Tuning a nanobody against bacterial L-dopachrome isomerase

The target, bacterial L-dopachrome isomerase: MPYLKLNTNTPITDEKSSPLLAEMSQLMAKETGKSERYVMVELASGKPMLFGGSDKPLAYLECKSIGLSGAQARSLSTSLSRLLEKELSIPPDRVYIEFSNCPAELWGWNGSTFG

The starting nanobody, numbered sequentially along its chain: EVQLVESGGRLVRTGGSLRLSCAASGYISKNADMGWFRQAPGKEREVVAAIDGPFGDTWYADSVKGRFTISRDNAKNTVYLQMNSLKPEDTAVYYCARTREFQGLSTLPESYDYWGQGTQVTVSS

Here is the predicted structure of the unmutated complex.
């Protein structure tokens, strides 16, 4: 139920994808204080993208969770930007992250909702 | 309104065992997380154990792993904490708590909306 999607113009090989997805998943669990069994992560790489009219390395992340706080969002903004700089050489000032706090009743799973 | 009532806290000797119970009344989502927290004198409240609604998955603080077991009886709307091999450092007021809605097995006290009044556990040498 925490969900993280990474969109980037940076190409990511299959060999790099699995360890990066694992790091993203573990980071989400740690930062939200939730079990990793509920974490879903997704990569979409090599996309045509512009930021400020430039196609230099950039990323747009969607970060959604039930009960996501402003404090968690501030911490995740720092830690996710560091991860992307370390693993993909994407500068933090070329990263946007959209955070969403979702109610459990609007989160579907197994034919129902968590509400 | 939701009310949580802990019971079972008492004085026990080091190495002893104790079972805490937490009965809930009022409506609580079946998917809500439930946790046991404790607060020793002069210390901040800390999570001890948690259990989620959908999977029954559990989490334990390192200080209690292998000694404490959280369990749930859904029919009785009751959560238990079995405490074995008790040590003086386990002395605290123990609180049960529940989230209003599913939080994915939360270990964060600020996620918990409903709190019991606490039950004192004292472990003597």
């Amino acid at each position: 139920m925490p969900y993280l999607k990474l969109n980037t113009n940076t190409p990511i090989t299959d060999e790099k994808s699995s360890p990066l997805l694992a790091e993203m998943s573990q980071l989400m669990a740690k930062e939200t204080g939730k079990s990793e069994r509920y974490v879903m992560v997704e990569l979409a790489s090599g996309k045509p993208m512009l930021f400020g009219g430039s196609d230099k390395p950039l990323a747009y992340l969607e970060c959604k969770s039930i009960g996501l706080s402003g404090a968690q969002a501030r911490s995740l903004s720092t830690s996710l930007s560091r991860l992307l700089e370390k693993e993909l050489s994407i500068p933090p000032d070329r990263v946007y992250i959209e955070f969403s706090n979702c109610p459990a009743e609007l989160w579907g799973w197994n034919g129902s909702t968590f509400g | 309104e939701v009310q949580l009532v802990e019971s079972g806290g008492r004085l026990v000797r080091t190495g002893g065992s104790l079972r805490l119970s937490c009965a809930a009344s009022g409506y609580i989502s079946k998917n809500a997380d439930m946790g046991w927290f404790r607060q020793a004198p002069g210390k901040e409240r800390e999570v001890v154990a948690a259990i989620d609604g959908p999977f029954g998955d559990t989490w334990y603080a390192d200080s209690v792993k292998g000694r404490f077991t959280i369990s749930r009886d859904n029919a009785k709307n009751t959560v238990y904490l079995q405490m074995n091999s008790l040590k003086p450092e386990d002395t605290a007021v123990y609180y049960c708590a529940r989230t209003r809605e599913f939080q994915g097995l939360s270990t964060l006290p600020e996620s918990y909306d409903y709190w019991g009044q606490g039950t004192q556990v004292t472990v003597s040498s």

All structures and effects on binding were computed, not measured by experiment.

1. The first candidate carried D52→M + D57→T in CDR2. Binder D52 had hydrogen-bonded to and rested against target Y38, while D57 had formed a salt bridge with target R37. Placed in the starting design, the swaps shifted predicted binding sharply for the worse, so that design remained the incumbent. No reliable pose emerged. Removing both carboxylates may have left this polar patch without suitable partners, though neither swap could be blamed alone.

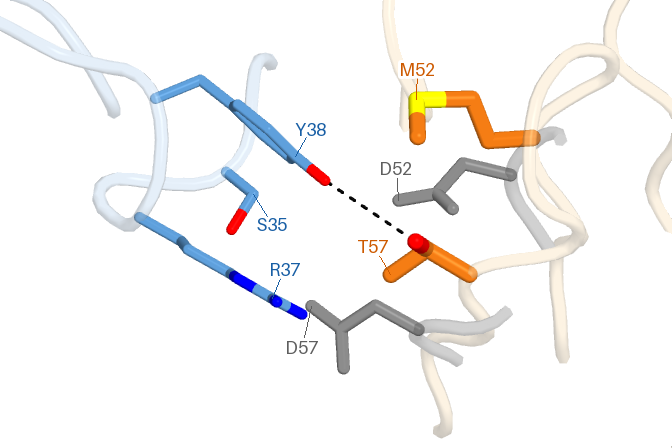
D52→M + D57→T near target S35, R37 and Y38, with old side chains gray, new ones orange and target residues blue. Each close-up shows one of several predicted models, with close polar atoms joined by dashes; the text counts only contacts that most of the models share.

2. Next, N31→S + G104→N was examined. N31, in CDR1, had hydrogen-bonded to the backbone of target F114, and G104, in CDR3, had bonded backbone to backbone with target S35. Predicted binding was greatly diminished, and the binder could not be placed with confidence. Serine may have been too short, or the close approach to S35 may have required glycine.

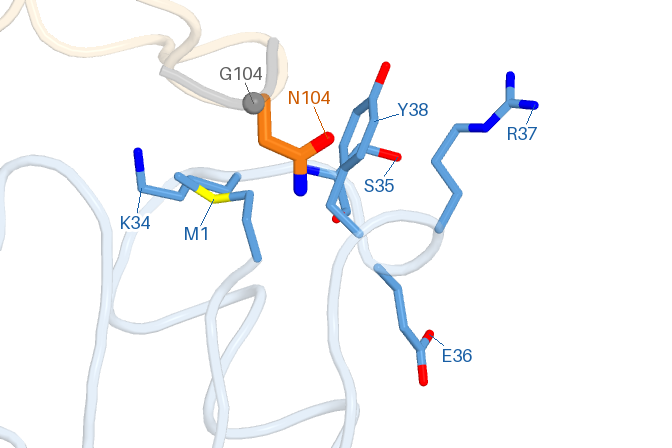
G104→N, overlaid on the earlier design's pose, near target M1, K34, S35 and Y38.

3. The swap L108→F changed a CDR3 leucine that had rested on target G33. Our model estimated that it boosted binding, and this candidate became the incumbent. The phenylalanine kept that contact and extended to target E31 and T32. Its broad, flat ring probably covered the end of this helix more fully than leucine could.

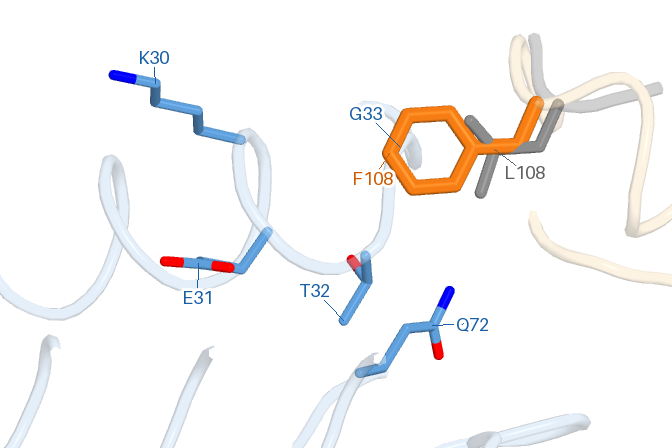
L108→F beside target E31, T32 and G33.

4. In N31→S + F108→P, the old asparagine had bonded to the backbone of target F114 and G115, and the ring had covered target E31 through G33. This binder was predicted to underperform the incumbent badly. It had no dependable pose. Proline both removes the ring and constrains the loop, but the serine could also have contributed.

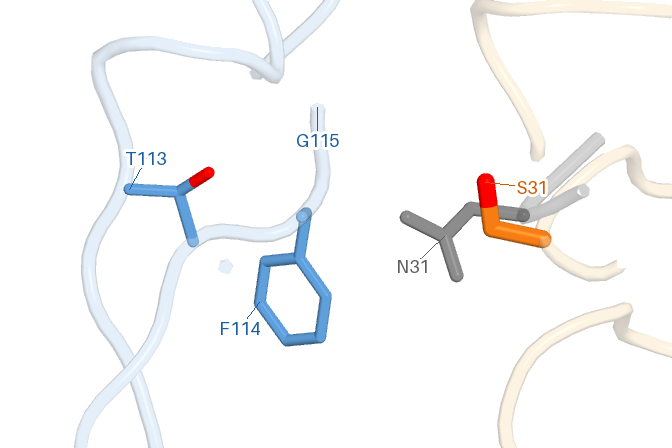
N31→S, overlaid on the earlier design's pose, near target T113, F114 and G115.

5. Q103→M replaced a CDR3 glutamine that had hydrogen-bonded to target K34 through both backbone and side chain. Placed in the incumbent, it shifted predicted binding unfavorably. Methionine kept the backbone bond and leaned on target G67, but lost the side-chain bond. Nonpolar contact apparently did not make up for the amide's pairing with K34.

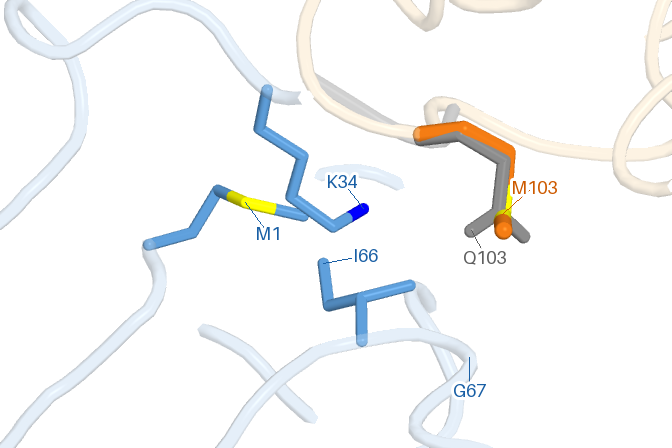
Q103→M among target M1, K34, I66 and G67.

6. Here P54→G + E101→D was examined. Binder P54 had only grazed target F114, while E101 had lain against target A104. Modelled binding fell steeply, and no trustworthy pose was found. Glycine may have loosened CDR2, or the shorter aspartate may have fallen short of A104; the pairing left these possibilities unresolved.

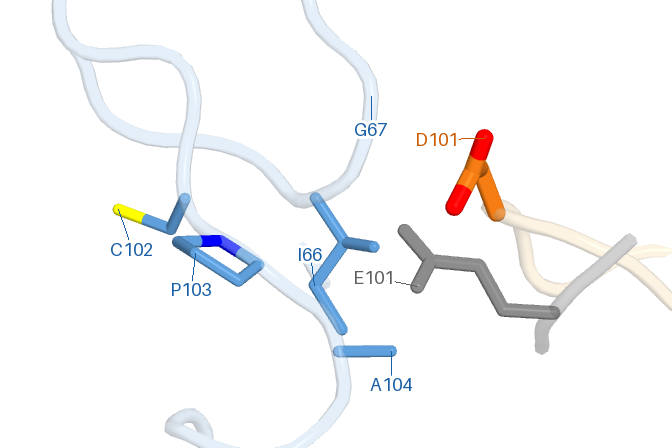
E101→D near target I66, P103 and A104.

7. N31→F + F55→A replaced the amide bonded to target F114 and G115 and a CDR2 ring seated against target Y38 and W109. Our model estimated that the pair diminished binding. F31 touched the same residues without hydrogen-bonding to them, and A55 only brushed target R37 and Y38. The lost bonds, the very small side chain at 55, or both could have been responsible.

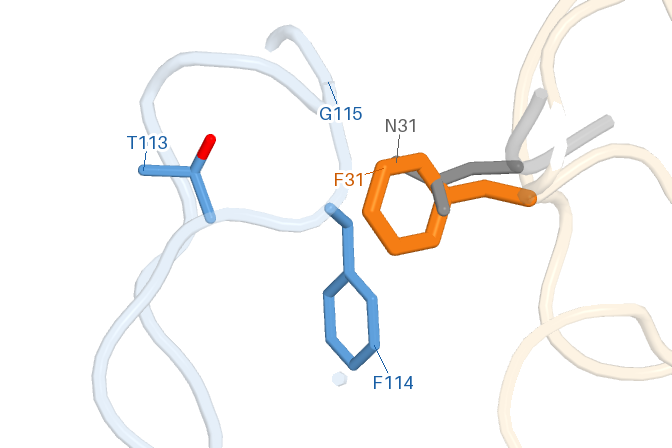
N31→F beside target T113, F114 and G115.

8. G104→W altered only the glycine whose backbone had paired with that of target S35. The resulting binder was predicted to fall far below the incumbent, with no credible pose. This isolated position 104 as sensitive. Glycine fits tight spaces and adopts backbone angles that other residues resist, and tryptophan probably disturbed the fit or the turn.

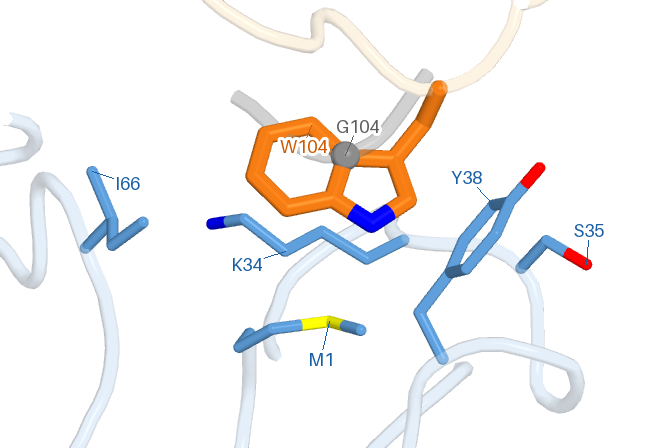
G104→W near target M1, K34, S35 and Y38.

9. D52→W + Q103→A exchanged the side chains that had hydrogen-bonded to target Y38 and K34, respectively. In the incumbent, these swaps shifted computed binding strongly downward. The pose was too uncertain to read. Alanine cannot make a side-chain hydrogen bond, and tryptophan may have been too bulky for the aspartate's place.

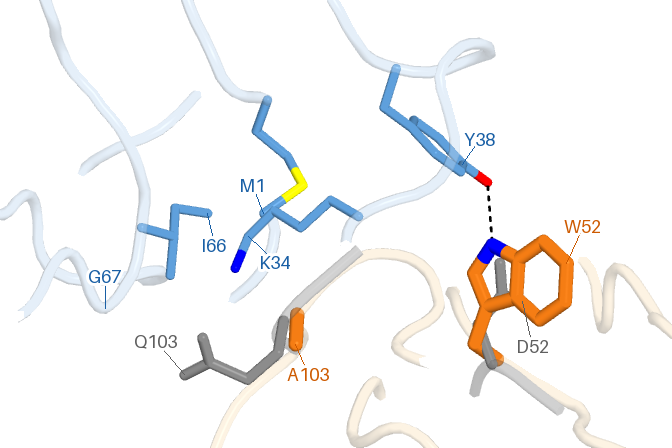
D52→W + Q103→A with target M1, K34, Y38 and I66.

10. The next candidate carried F102→M, at a CDR3 ring nestled among target M1, Y38 and F114. Predicted binding was diminished. Methionine reached the same residues, so the contacts alone did not explain the loss. A rigid aromatic ring may have suited this partly aromatic pocket better than a flexible chain.

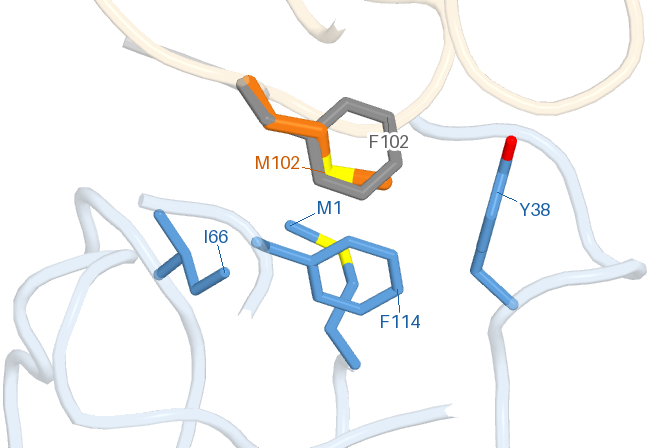
F102→M among target M1, Y38, I66 and F114.

11. Q103→I + F108→S changed the glutamine bonded to target K34 and the ring spanning target E31 through G33. Our model estimated that binding dropped greatly, and it offered no reliable pose. Isoleucine lacks the amide and serine offers little surface, so both ends of this CDR3 stretch may have lost support.

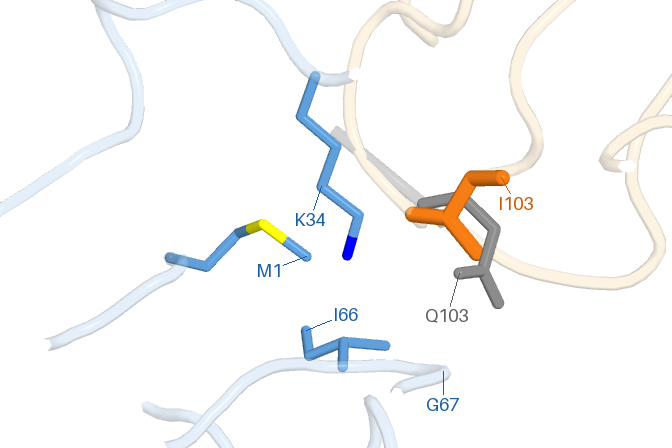
Q103→I near target M1, K34, I66 and G67.

12. In E101→R + G104→R, the old glutamate had touched target A104 and the glycine had bonded to the backbone of target S35. The candidate was predicted to trail the incumbent by a wide margin, and its placement was uncertain. Losing the glycine was again a plausible cause, though added positive charge near target K34 and R37 might also have hurt.

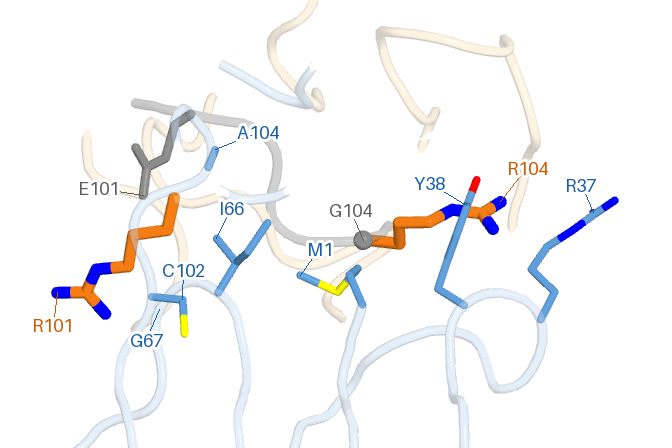
E101→R + G104→R, overlaid on the earlier design's pose, near target R37, Y38, I66 and A104.

13. F55→I + D57→N replaced the ring against target Y38 and W109 and the aspartate salt-bridged to target R37. Placed in the incumbent, the pair shifted predicted binding favorably, and both swaps were carried forward alongside F108. I55 made only glancing contact with Y38 and W109, while N57 stayed against R37 and hydrogen-bonded to it and to Y38. The new bonds may have outweighed the lost salt bridge and ring contact, although neither swap was tested alone.

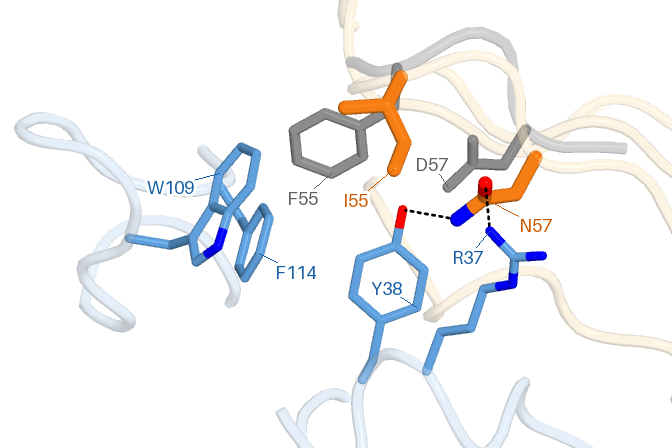
F55→I + D57→N beside target R37, Y38 and W109.

14. Then N57→E + S106→Q was examined. Binder N57 had bonded to target R37 and Y38, while S106, in CDR3, had scarcely reached target G33. Predicted binding was enhanced, making this the incumbent. E57 restored the salt bridge with R37 and hydrogen-bonded to target S35, and Q106 bonded to the backbone of target T32. Elsewhere, binder I55 settled against target R37, and binder E101 against target I66. The longer side chains plausibly reached partners that shorter ones could not, but the credit belonged to the pair.

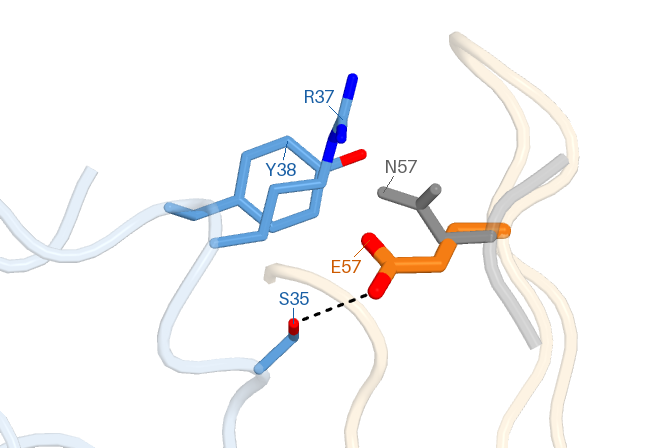
N57→E beside target S35, R37 and Y38.

15. F108→G removed the side chain lying across target E31, T32 and G33. Our model estimated that this severely diminished binding. Glycine kept only a faint touch on G33, and binder E101 lost its contact with target I66. That distant change suggested that the ring helped position CDR3 as well as covering the helix end.

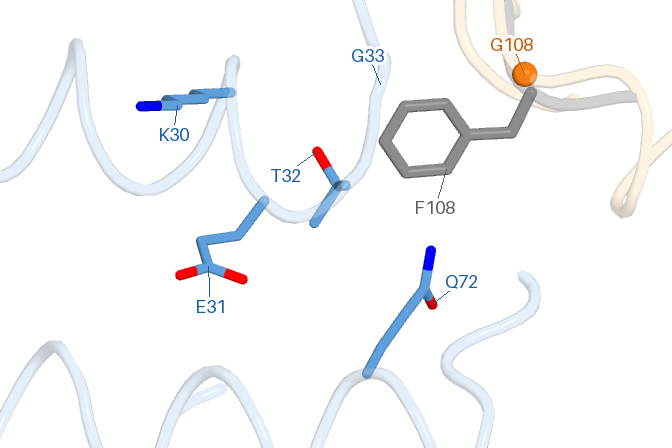
F108→G beside target E31, T32 and G33.

16. N31→S + G104→Y changed the asparagine bonded to the backbone of target F114 and G115 and the glycine paired with target S35. This binder was predicted to underperform the incumbent greatly and had no convincing pose. Tyrosine probably disrupted the close backbone approach, as tryptophan seemed to have done. N31→S never appeared alone, so its own cost remained unknown.

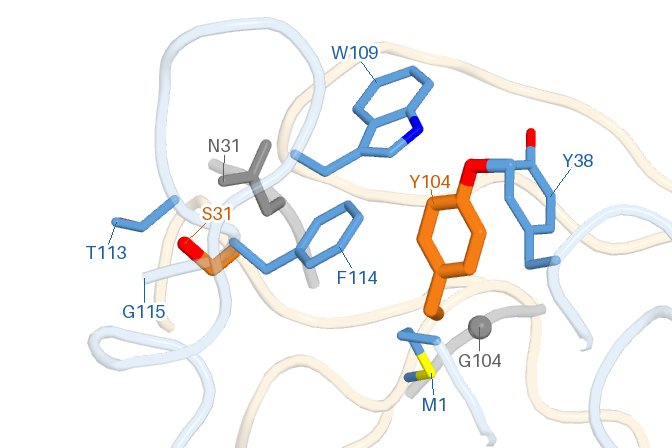
N31→S + G104→Y near target M1, Y38, F114 and G115.

The best design overall was candidate 14, which carried F55→I + D57→E + S106→Q + L108→F relative to the start. It was predicted to bind far better than the starting nanobody, and its interface was modelled with confidence.

Its sequence: EVQLVESGGRLVRTGGSLRLSCAASGYISKNADMGWFRQAPGKEREVVAAIDGPIGETWYADSVKGRFTISRDNAKNTVYLQMNSLKPEDTAVYYCARTREFQGLQTFPESYDYWGQGTQVTVSS

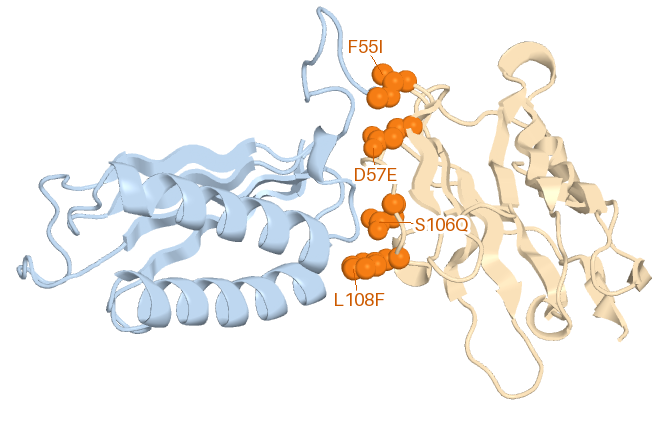
The whole final complex, with the target pale blue, the binder pale orange and the side chains that differ from the start as orange spheres.

Against this target, the predictions favored a CDR3 that followed target E31 through S35 closely, with backbone hydrogen bonds from binder G104 and T107. Single swaps gave the clearest preferences: phenylalanine at 108 to cover the helix end, phenylalanine at 102 against target M1, Y38 and F114, glutamine at 103 to bond with target K34, and glycine at 104.

Paired swaps gave less certain guidance. They favored a polar partner for target R37 at binder position 57, where glutamate did best in company with a glutamine at 106 that reached the target backbone. Isoleucine served at 55, so a ring was not required there. The best design also kept binder N31 for the target's C-terminal backbone, D52 for target Y38, P54 against target F114, and E101 against target I66 and A104.

The predictions disfavored bulk at 104, loss of the ring at 102 or 108, and nonpolar replacement of the amide at 103. Candidates that altered binder 31, 52, 54 or 101 also fared worse, though always with another swap present.